Mutating a nanobody against an ACT domain-containing protein

The target is an ACT domain-containing protein from Telmatospirillum.

Target sequence: MNAALPPTLTTHLVSVVADADPGLLARLSGVLARLEILPLQIYSRLHQDAERRGGQADDNSAHLEIDLYLSAASAGNKDRLVALLRAMVGVESVATSA

Starting nanobody, numbered sequentially along the chain: QVQLVESVGGLVQPGDSLRLSCAASGPDFDLYAVAWFRQVPGKEREFVSHITLHGYTDYADSVEGRFTISRDSAKRTVYLQMNTLAPEDTAAYYCAARLGQPGNYYNPDDYESWGQGTLVTVSS

Modelled complex:
Amino acid sequence: MNAALPPTLTTHLVSVVADADPGLLARLSGVLARLEILPLQIYSRLHQDAERRGGQADDNSAHLEIDLYLSAASAGNKDRLVALLRAMVGVESVATSA
Amino acid sequence: QVQLVESVGGLVQPGDSLRLSCAASGPDFDLYAVAWFRQVPGKEREFVSHITLHGYTDYADSVEGRFTISRDSAKRTVYLQMNTLAPEDTAAYYCAARLGQPGNYYNPDDYESWGQGTLVTVSS
């Protein structure tokens, strides 16, 4: 349940699409540990090949969609987190607020 | 947070198609998941479809194959294409949004912002 989080005023989102690689979550956790970031919430969902993206067939691979909800206090490291995630093997994309 | 406005619904006949749109204003729309719910008076809101911020979709069993959800980030709009409409689809349709992925996307309580709703009537 995520009802305790305030909407967007004190929460920053970093959202990742990555290969469905069992080691990906461990590597992501390692980056969080290196940056000393404790997210308010982490949510991960596996999308199978049968699920469509924007009404189009995916490229026949399963993917992880991982959301990291950061406090304002943690957001000072957001740019470095995003850069490390974008460089991580298996990460397809990272979306975050400007 | 985002503000949501649904398009005008309508009165249609069985077998017809209708496209609803949900226009968003506010910052960071590209980071929001969006869902459609529907409600018949006297009943609970029912999940119809959702689309994540990365474009992954899912549908209630009752509409899968007939309805298609999509989003256009440039227009800050989510669409629900409703084909092969039946009287059972008659309801008020609501779009809803939340930052990131809902933990339980079937559950209206996981959404932060709601449109005012738009009536779709399929004649019996």
């Amino acid at each position: 349940m995520n009802a305790a989080l305030p909407p967007t005023l004190t929460t920053h989102l970093v959202s990742v699409v990555a290969d469905a690689d069992p080691g990906l979550l461990a590597r992501l956790s390692g980056v969080l540990a290196r940056l000393e970031i404790l997210p308010l919430q982490i949510y991960s969902r596996l999308h199978q090949d049968a699920e469509r993206r924007g009404g189009q067939a995916d490229d026949n691979s399963a993917h992880l969609e991982i959301d990291l909800y950061l406090s304002a206090a943690s957001a000072g490291n957001k740019d470095r987190l995003v850069a490390l995630l974008r460089a991580m093997v298996g990460v397809e994309s990272v979306a975050t607020s400007a | 947070q985002v503000q949501l406005v649904e398009s005008v619904g309508g009165l249609v006949q069985p077998g017809d198609s209708l496209r609803l749109s949900c226009a968003a204003s506010g910052p960071d729309f590209d980071l929001y998941a969006v869902a459609w719910f529907r409600q018949v008076p006297g009943k609970e809101r029912e999940f119809v479809s959702h689309i994540t911020l990365h474009g992954y979709t899912d549908y209630a069993d009752s509409v899968e194959g007939r309805f298609t959800i999509s989003r256009d980030s440039a227009k800050r709009t989510v669409y629900l294409q409703m084909n092969t409409l039946a009287p059972e689809d008659t309801a008020a349709y609501y779009c809803a949004a939340r930052l990131g992925q809902p933990g339980n996307y079937y559950n209206p309580d996981d959404y932060e912002s709601w449109g005012q709703g738009t009536l779709v009537t399929v004649s019996s």

All structures and outcomes here are computed rather than measured, with each effect judged by comparing predicted interfaces.

1. Problem: What does G55N+Y56M+G100N do to the starting design, the first baseline? Solution: The mutant ranks far lower and is dropped. In the baseline, binder Gly55 makes a backbone hydrogen bond with target Gly54, and binder Tyr56 lies against target His47, Arg53 and Glu65. The mutant cannot be placed reliably, so losing the ring and losing glycine flexibility are only possible causes.

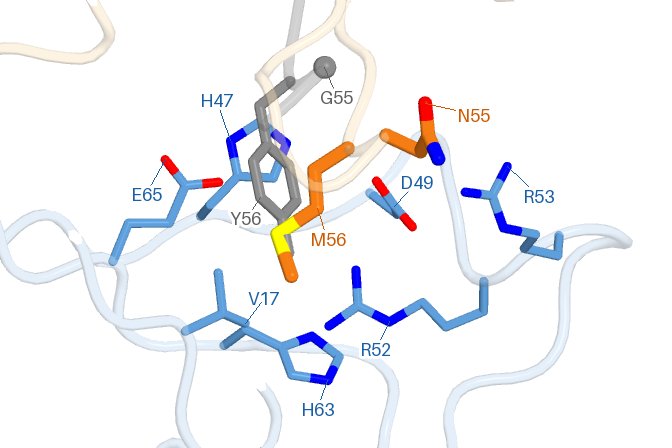
Y56M and G55N, with old side chains in gray and new in orange, near target His47, Arg53 and Glu65 in blue. Throughout, dashed lines are the polar contacts of just the one model drawn; a bond that most other predictions lack is treated as absent in the text.

2. Problem: How does Y56Q+L99I+P102E fare? Solution: Predicted binding is essentially unchanged, and the baseline stays. In a shifted pose, binder Gln56 trades the ring's contacts for a hydrogen bond to target His63, while Ile99 only grazes target Leu13. Binder Thr52 loses target Glu65, but Glu102 bonds to target Gln41 and His54 to target Ser93. Gains and losses appear to cancel.

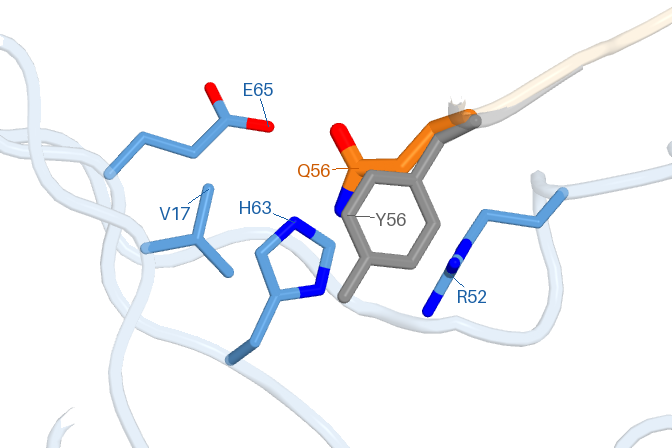
Y56Q near target Val17, His63 and Glu65, with the old binder overlaid on the new pose.

3. Problem: What follows from D30H alone? Solution: Predicted binding is improved, and this mutant becomes the baseline. Binder Asp30 has no lasting contact, whereas His30 hydrogen-bonds to the backbone of target Thr96. Histidine reaches farther and can donate a hydrogen bond, which plausibly explains the gain. Elsewhere, binder Tyr56 picks up target Arg52, while binder Gly55 and Thr57 lose backbone-to-backbone bonds.

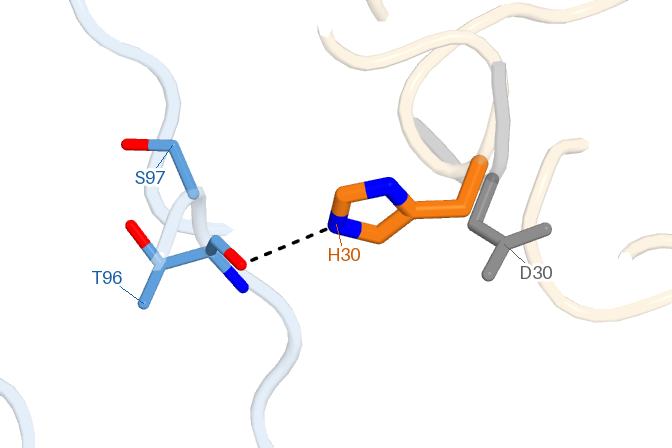
D30H beside target Thr96 and Ser97.

4. Problem: Where does L31H+Y56T rank? Solution: It ranks far below the baseline. Binder Leu31 nestles against target Leu13, Ala95, Thr96 and Ser97, but His31 holds no steady contact. The nanobody adopts a different pose, with its Thr56 touching target Val17 and bonding to target Glu92. Both mutations remove packing groups, so either could be responsible.

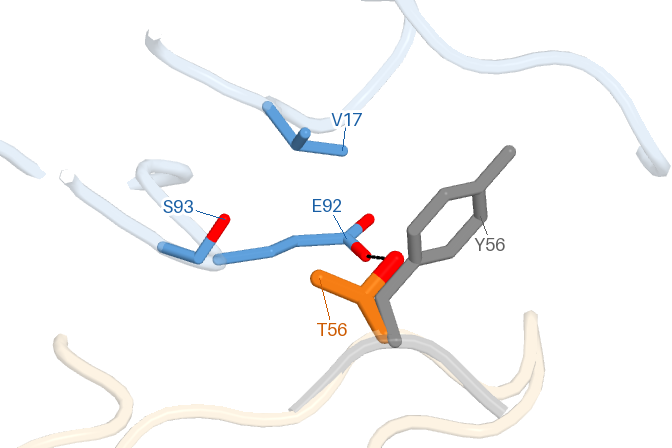
Y56T near target Val17, Glu92 and Ser93, with the old binder overlaid on the new pose.

5. Problem: What is the effect of H54N by itself? Solution: Predicted binding is weaker, so binder His54 stays. Asparagine keeps the hydrogen bond to target Ser15 and adds one to target Glu65, but lacks the ring's packing against that serine. The salt bridge from binder Asp58 to target Arg45 also disappears. These losses may outweigh the added bond.

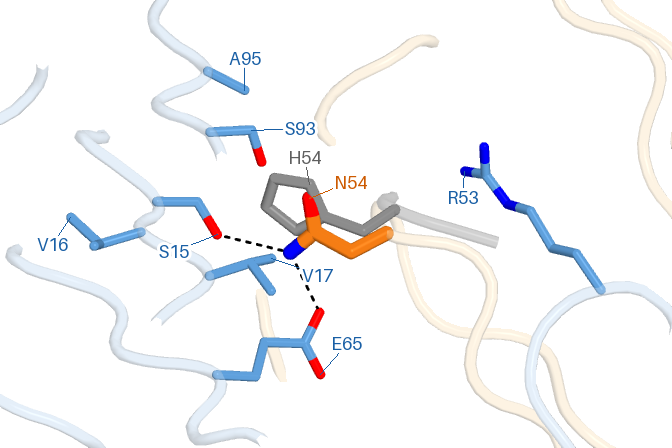
H54N among target Ser15, Val17 and Glu65.

6. Problem: How does L53F+Y56F compare with the baseline? Solution: It ranks much lower, and no dependable complex emerges. Binder Leu53 lightly brushes target Leu13, Ser15, Glu65 and Asp67, and a rigid ring may not fit so near those strands. Y56F removes only a hydroxyl, though this mutant cannot separate the two effects.

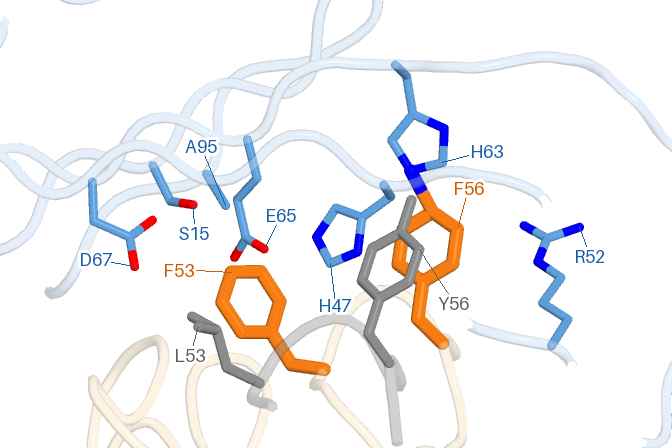
Y56F and L53F near target Ser15, His47, Glu65 and Asp67.

7. Problem: What happens with H54K+Y56E? Solution: Predicted binding is greatly reduced. Binder His54 and Tyr56 both cover target Val17 and Glu65, and the histidine also bonds to target Ser15. Flexible charged chains are probably costly to bury in place of these rings, although the mutant's pose is too uncertain to show it.

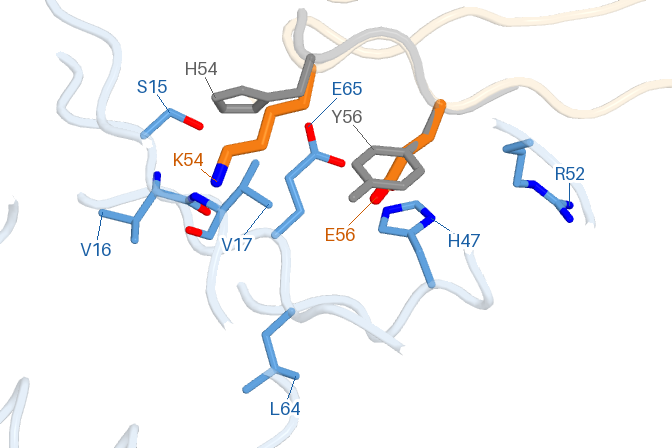
Y56E and H54K, overlaid on the earlier pose, near target Ser15, Val17, His47 and Glu65.

8. Problem: What does H54N+G100F do? Solution: This mutant ranks far lower and has no trustworthy pose. Binder Gly100 sits just within reach of target Leu13, Asp67 and Tyr69. Since H54N alone costs less on the same baseline, G100F seems to add to the damage, perhaps because there is no room for a ring.

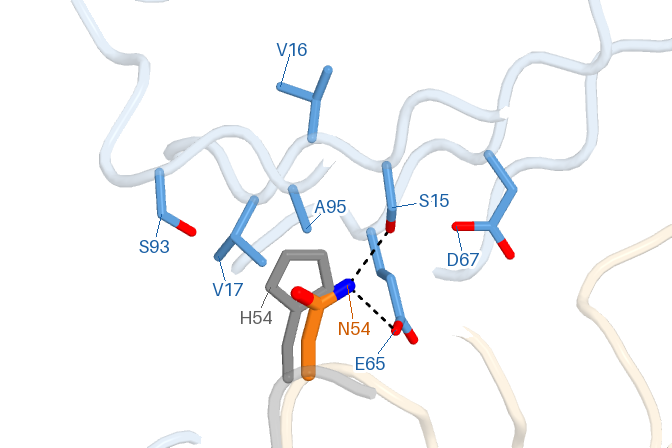
H54N near target Ser15, Val17, Glu65 and Asp67.

9. Problem: How does the design respond to L31K+P102V? Solution: Predicted binding is much weaker, with no clear docking arrangement. Lysine brings charge to where binder Leu31 meets nonpolar target Leu13 and Ala95. Binder Pro102 only skims target Tyr43 but may shape its loop. Together with mutant 4, this suggests a preference for leucine at binder position 31, without isolating it.

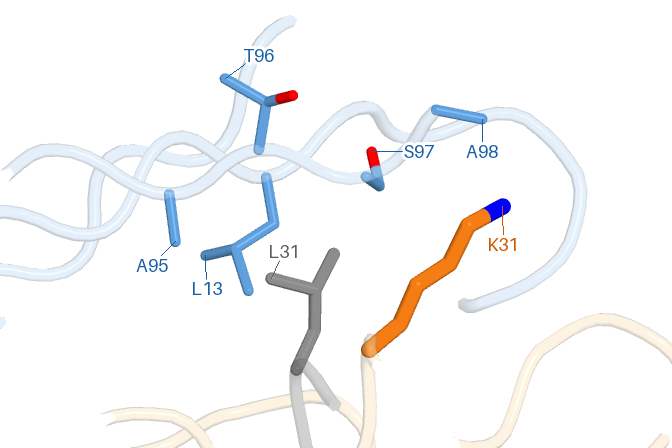
L31K beside target Leu13, Ala95, Thr96 and Ser97.

10. Problem: What comes of D28S+Y56E+D58G? Solution: The mutant ranks far lower. In the baseline, binder Asp28 touches target Ser97, binder Tyr56 spans the patch around target Val17 and His47, and binder Asp58 pairs with target Arg45. The new contacts cannot be read with confidence, but removing both a ring and a salt bridge is a likely cost.

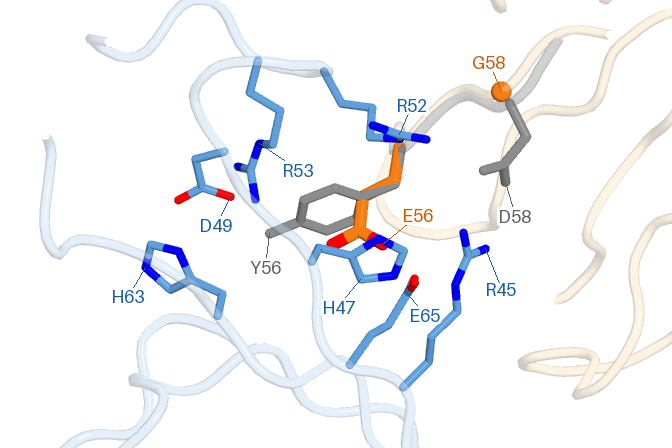
Y56E and D58G, overlaid on the earlier pose, near target Arg45, His47 and Glu65.

11. Problem: Where does Q101N+E112Y rank? Solution: It ranks higher, and both mutations enter the baseline. Like the glutamine before it, binder Asn101 rests against target Tyr43 and Asp67, but it bonds to the side chain of target Glu65 instead of the backbone. Binder His54 gains a backbone bond to that same glutamate. At binder position 112, a glancing contact merely moves from target Thr8 to Asn2. The shorter amide may fit better, though neither mutation is tested alone.

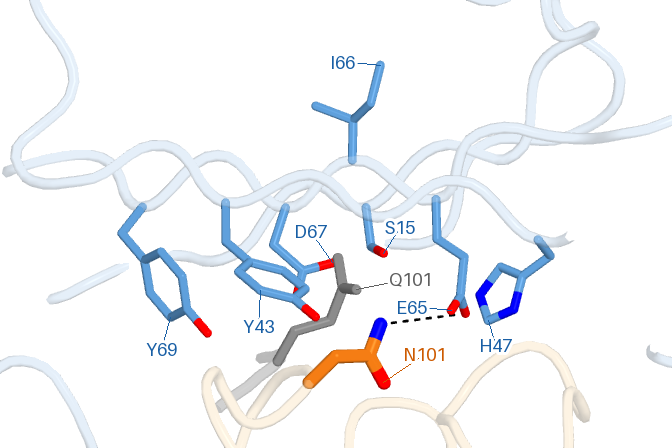
Q101N among target Tyr43, Glu65 and Asp67.

12. Problem: What is the effect of H54N+Y56F+L99F? Solution: Predicted binding is stronger, and all three are carried forward. Binder Asn54 adds a side-chain hydrogen bond to target Glu65. Binder Phe56 gives up the bond to target Arg53 but gains target Val17 and His63, while binder Phe99 reaches target Pro7 as well as Leu13. Broader nonpolar contact may help, but credit cannot be divided. H54N alone ranks lower in mutant 5, so either its effect depends on context or the other mutations outweigh it.

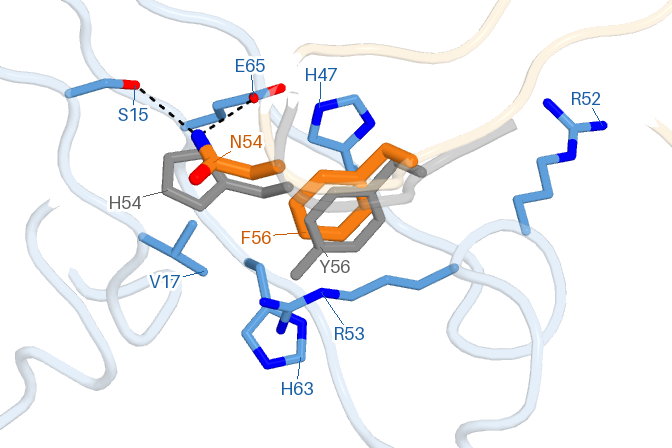
H54N and Y56F near target Ser15, Val17, His63 and Glu65.

13. Problem: How does N54H+N101F+Y112E fare? Solution: Predicted binding is sharply reduced. Binder Phe101 leans on target Tyr43 and Arg45 but cannot make asparagine's side-chain bonds to target Glu65 and Asp67. Binder His54 also loses its bonds to target Glu65, and binder Glu112 lets go of target Pro6. Those two mutations restore earlier residues, which makes N101F the main suspect.

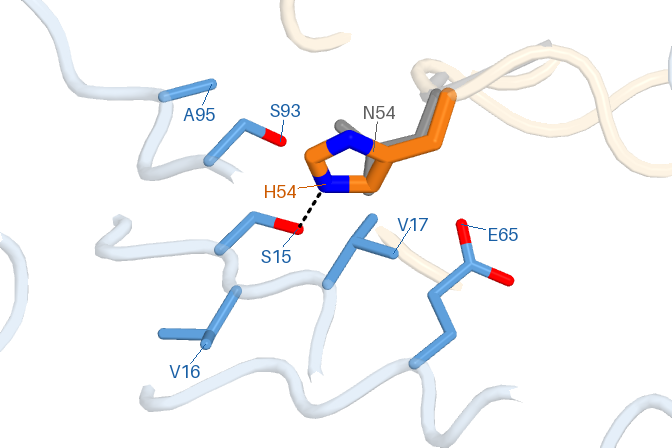
N54H beside target Ser15, Val17 and Glu65.

14. Problem: What happens with T52S+D109A? Solution: The mutant ranks about level with the baseline and is not adopted. Binder Ser52 keeps threonine's hydrogen bond to target Glu65 while losing its packing, suggesting that the hydroxyl matters more than the methyl. Binder Asp109 scarcely reaches target Ala4, so alanine has little contact to lose.

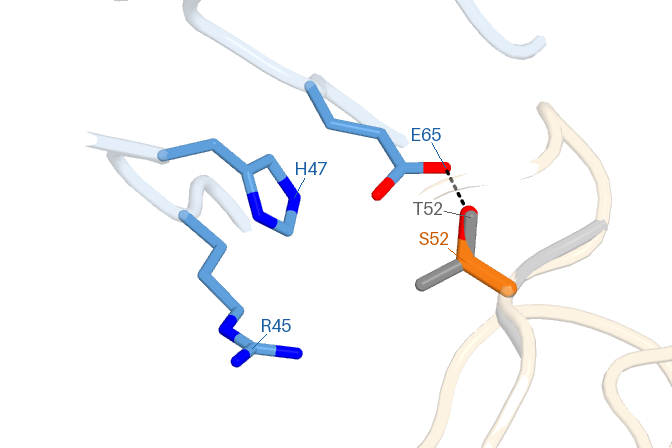
T52S near target Arg45, His47 and Glu65.

15. Problem: What does F56N+D58K+G103M do? Solution: Predicted binding is far weaker, and the pose is unresolved. Binder position 56 loses its ring, and position 58 turns positive where it has been pairing with target Arg45, which could cause repulsion. Methionine also adds bulk near target Tyr43. Any of these might contribute.

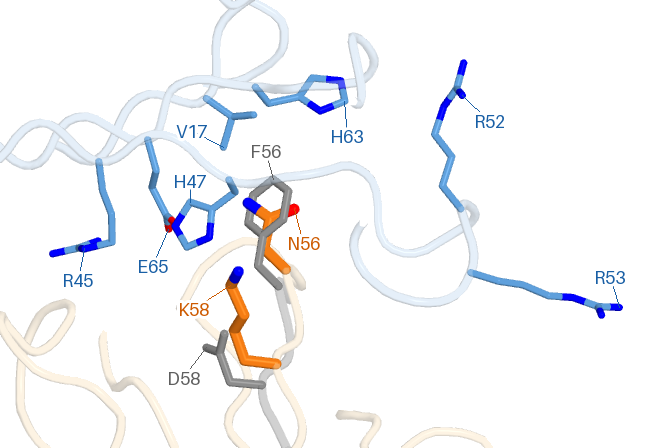
F56N and D58K near target Val17, Arg45, His47 and His63.

16. Problem: How does L53G+D109Y compare? Solution: It ranks much lower, without a credible placement on the target. Glycine removes the side chain that binder Leu53 sets against target Ser15 and may loosen the loop. Binder position 109 accepts alanine in mutant 14, but a bulky tyrosine near target Ala4 could still do harm.

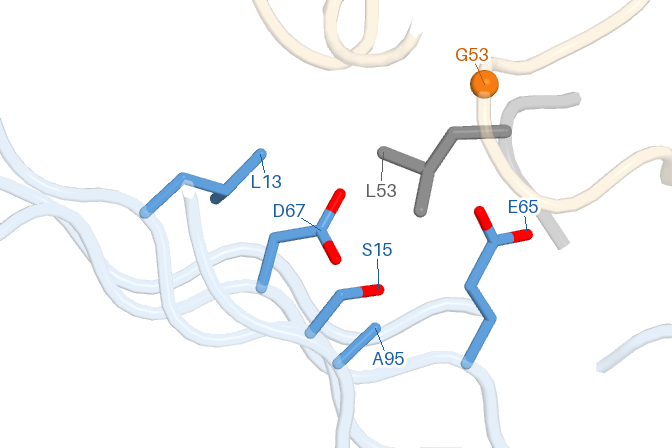
L53G near target Leu13, Ser15, Glu65 and Asp67.

17. Problem: What follows from F56W+N101R+G103V? Solution: Predicted binding is greatly reduced. Binder Trp56 touches the same residues as phenylalanine, and Val103 makes no lasting contact. Binder Arg101 forms salt bridges with target Glu65 and Asp67 but also approaches the positive target Arg45, which loses its contact with binder Tyr105. Binder Thr52 and Asn54 lose some contact with target Glu65 too. A long cation may disrupt this polar network more than it helps.

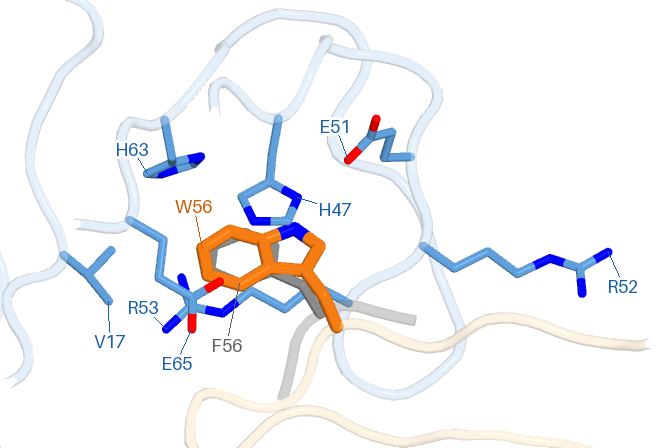
F56W among target Val17, His47, Arg53 and His63.

18. Problem: Where does G103P+Y106E+Y112D rank? Solution: It ranks higher and becomes the baseline. Binder Pro103 sits against target Tyr43, which glycine only brushes, and may also stiffen the loop. Binder position 106 has no steady contact before or after, and Asp112 gives up tyrosine's contact with target Pro6. Proline on an aromatic ring is a plausible source of the gain, but it is not isolated.

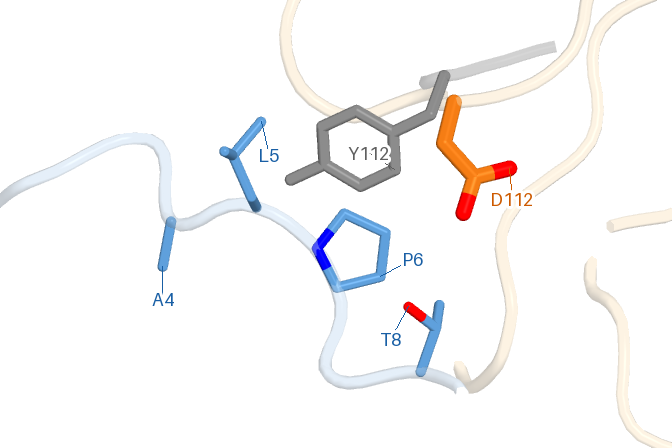
Y112D near target Ala4, Leu5, Pro6 and Thr8.

Mutant 18 is the best design overall, ranking far above the start with a confidently predicted interface. Relative to the start it carries D30H+H54N+Y56F+L99F+Q101N+G103P+Y106E+E112D.

Final sequence: QVQLVESVGGLVQPGDSLRLSCAASGPDFHLYAVAWFRQVPGKEREFVSHITLNGFTDYADSVEGRFTISRDSAKRTVYLQMNTLAPEDTAAYYCAARFGNPPNYENPDDYDSWGQGTLVTVSS

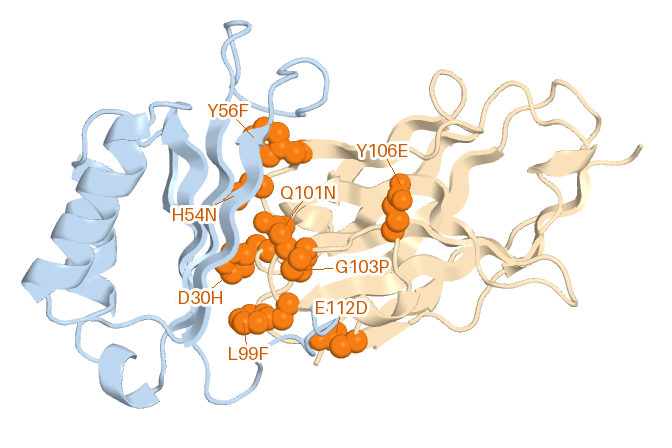
The final complex, with the target in pale blue, the binder in pale orange and side chains that differ from the start as orange spheres.

The predictions favor a binder that meets the target's strands with compact, neutral hydrogen-bonding groups surrounded by nonpolar packing. Target Ser15, Glu65 and Asp67 form the polar center, served by binder Asn54, Asn101 and a small hydroxyl side chain at position 52. Around it, the favored binder has a phenylalanine-sized ring at 56 over target Val17, His47 and His63, nonpolar side chains at 31 and 99 on target Leu13, leucine at 53 on target Ser15, and proline at 103 on target Tyr43. Binder Asp58 supplies the negative partner for target Arg45. Binder His30, bonded to the backbone of target Thr96, is the only gain traced to a single mutation.

The predictions disfavor mutants with charge at binder positions 31, 54 or 56, large side chains at 100 or 101, or a replacement for Leu53 or Asp58. These warnings all come from combined mutations, so each is tentative for any one position. An added hydrogen bond or salt bridge is best judged together with the neighboring contacts it displaces.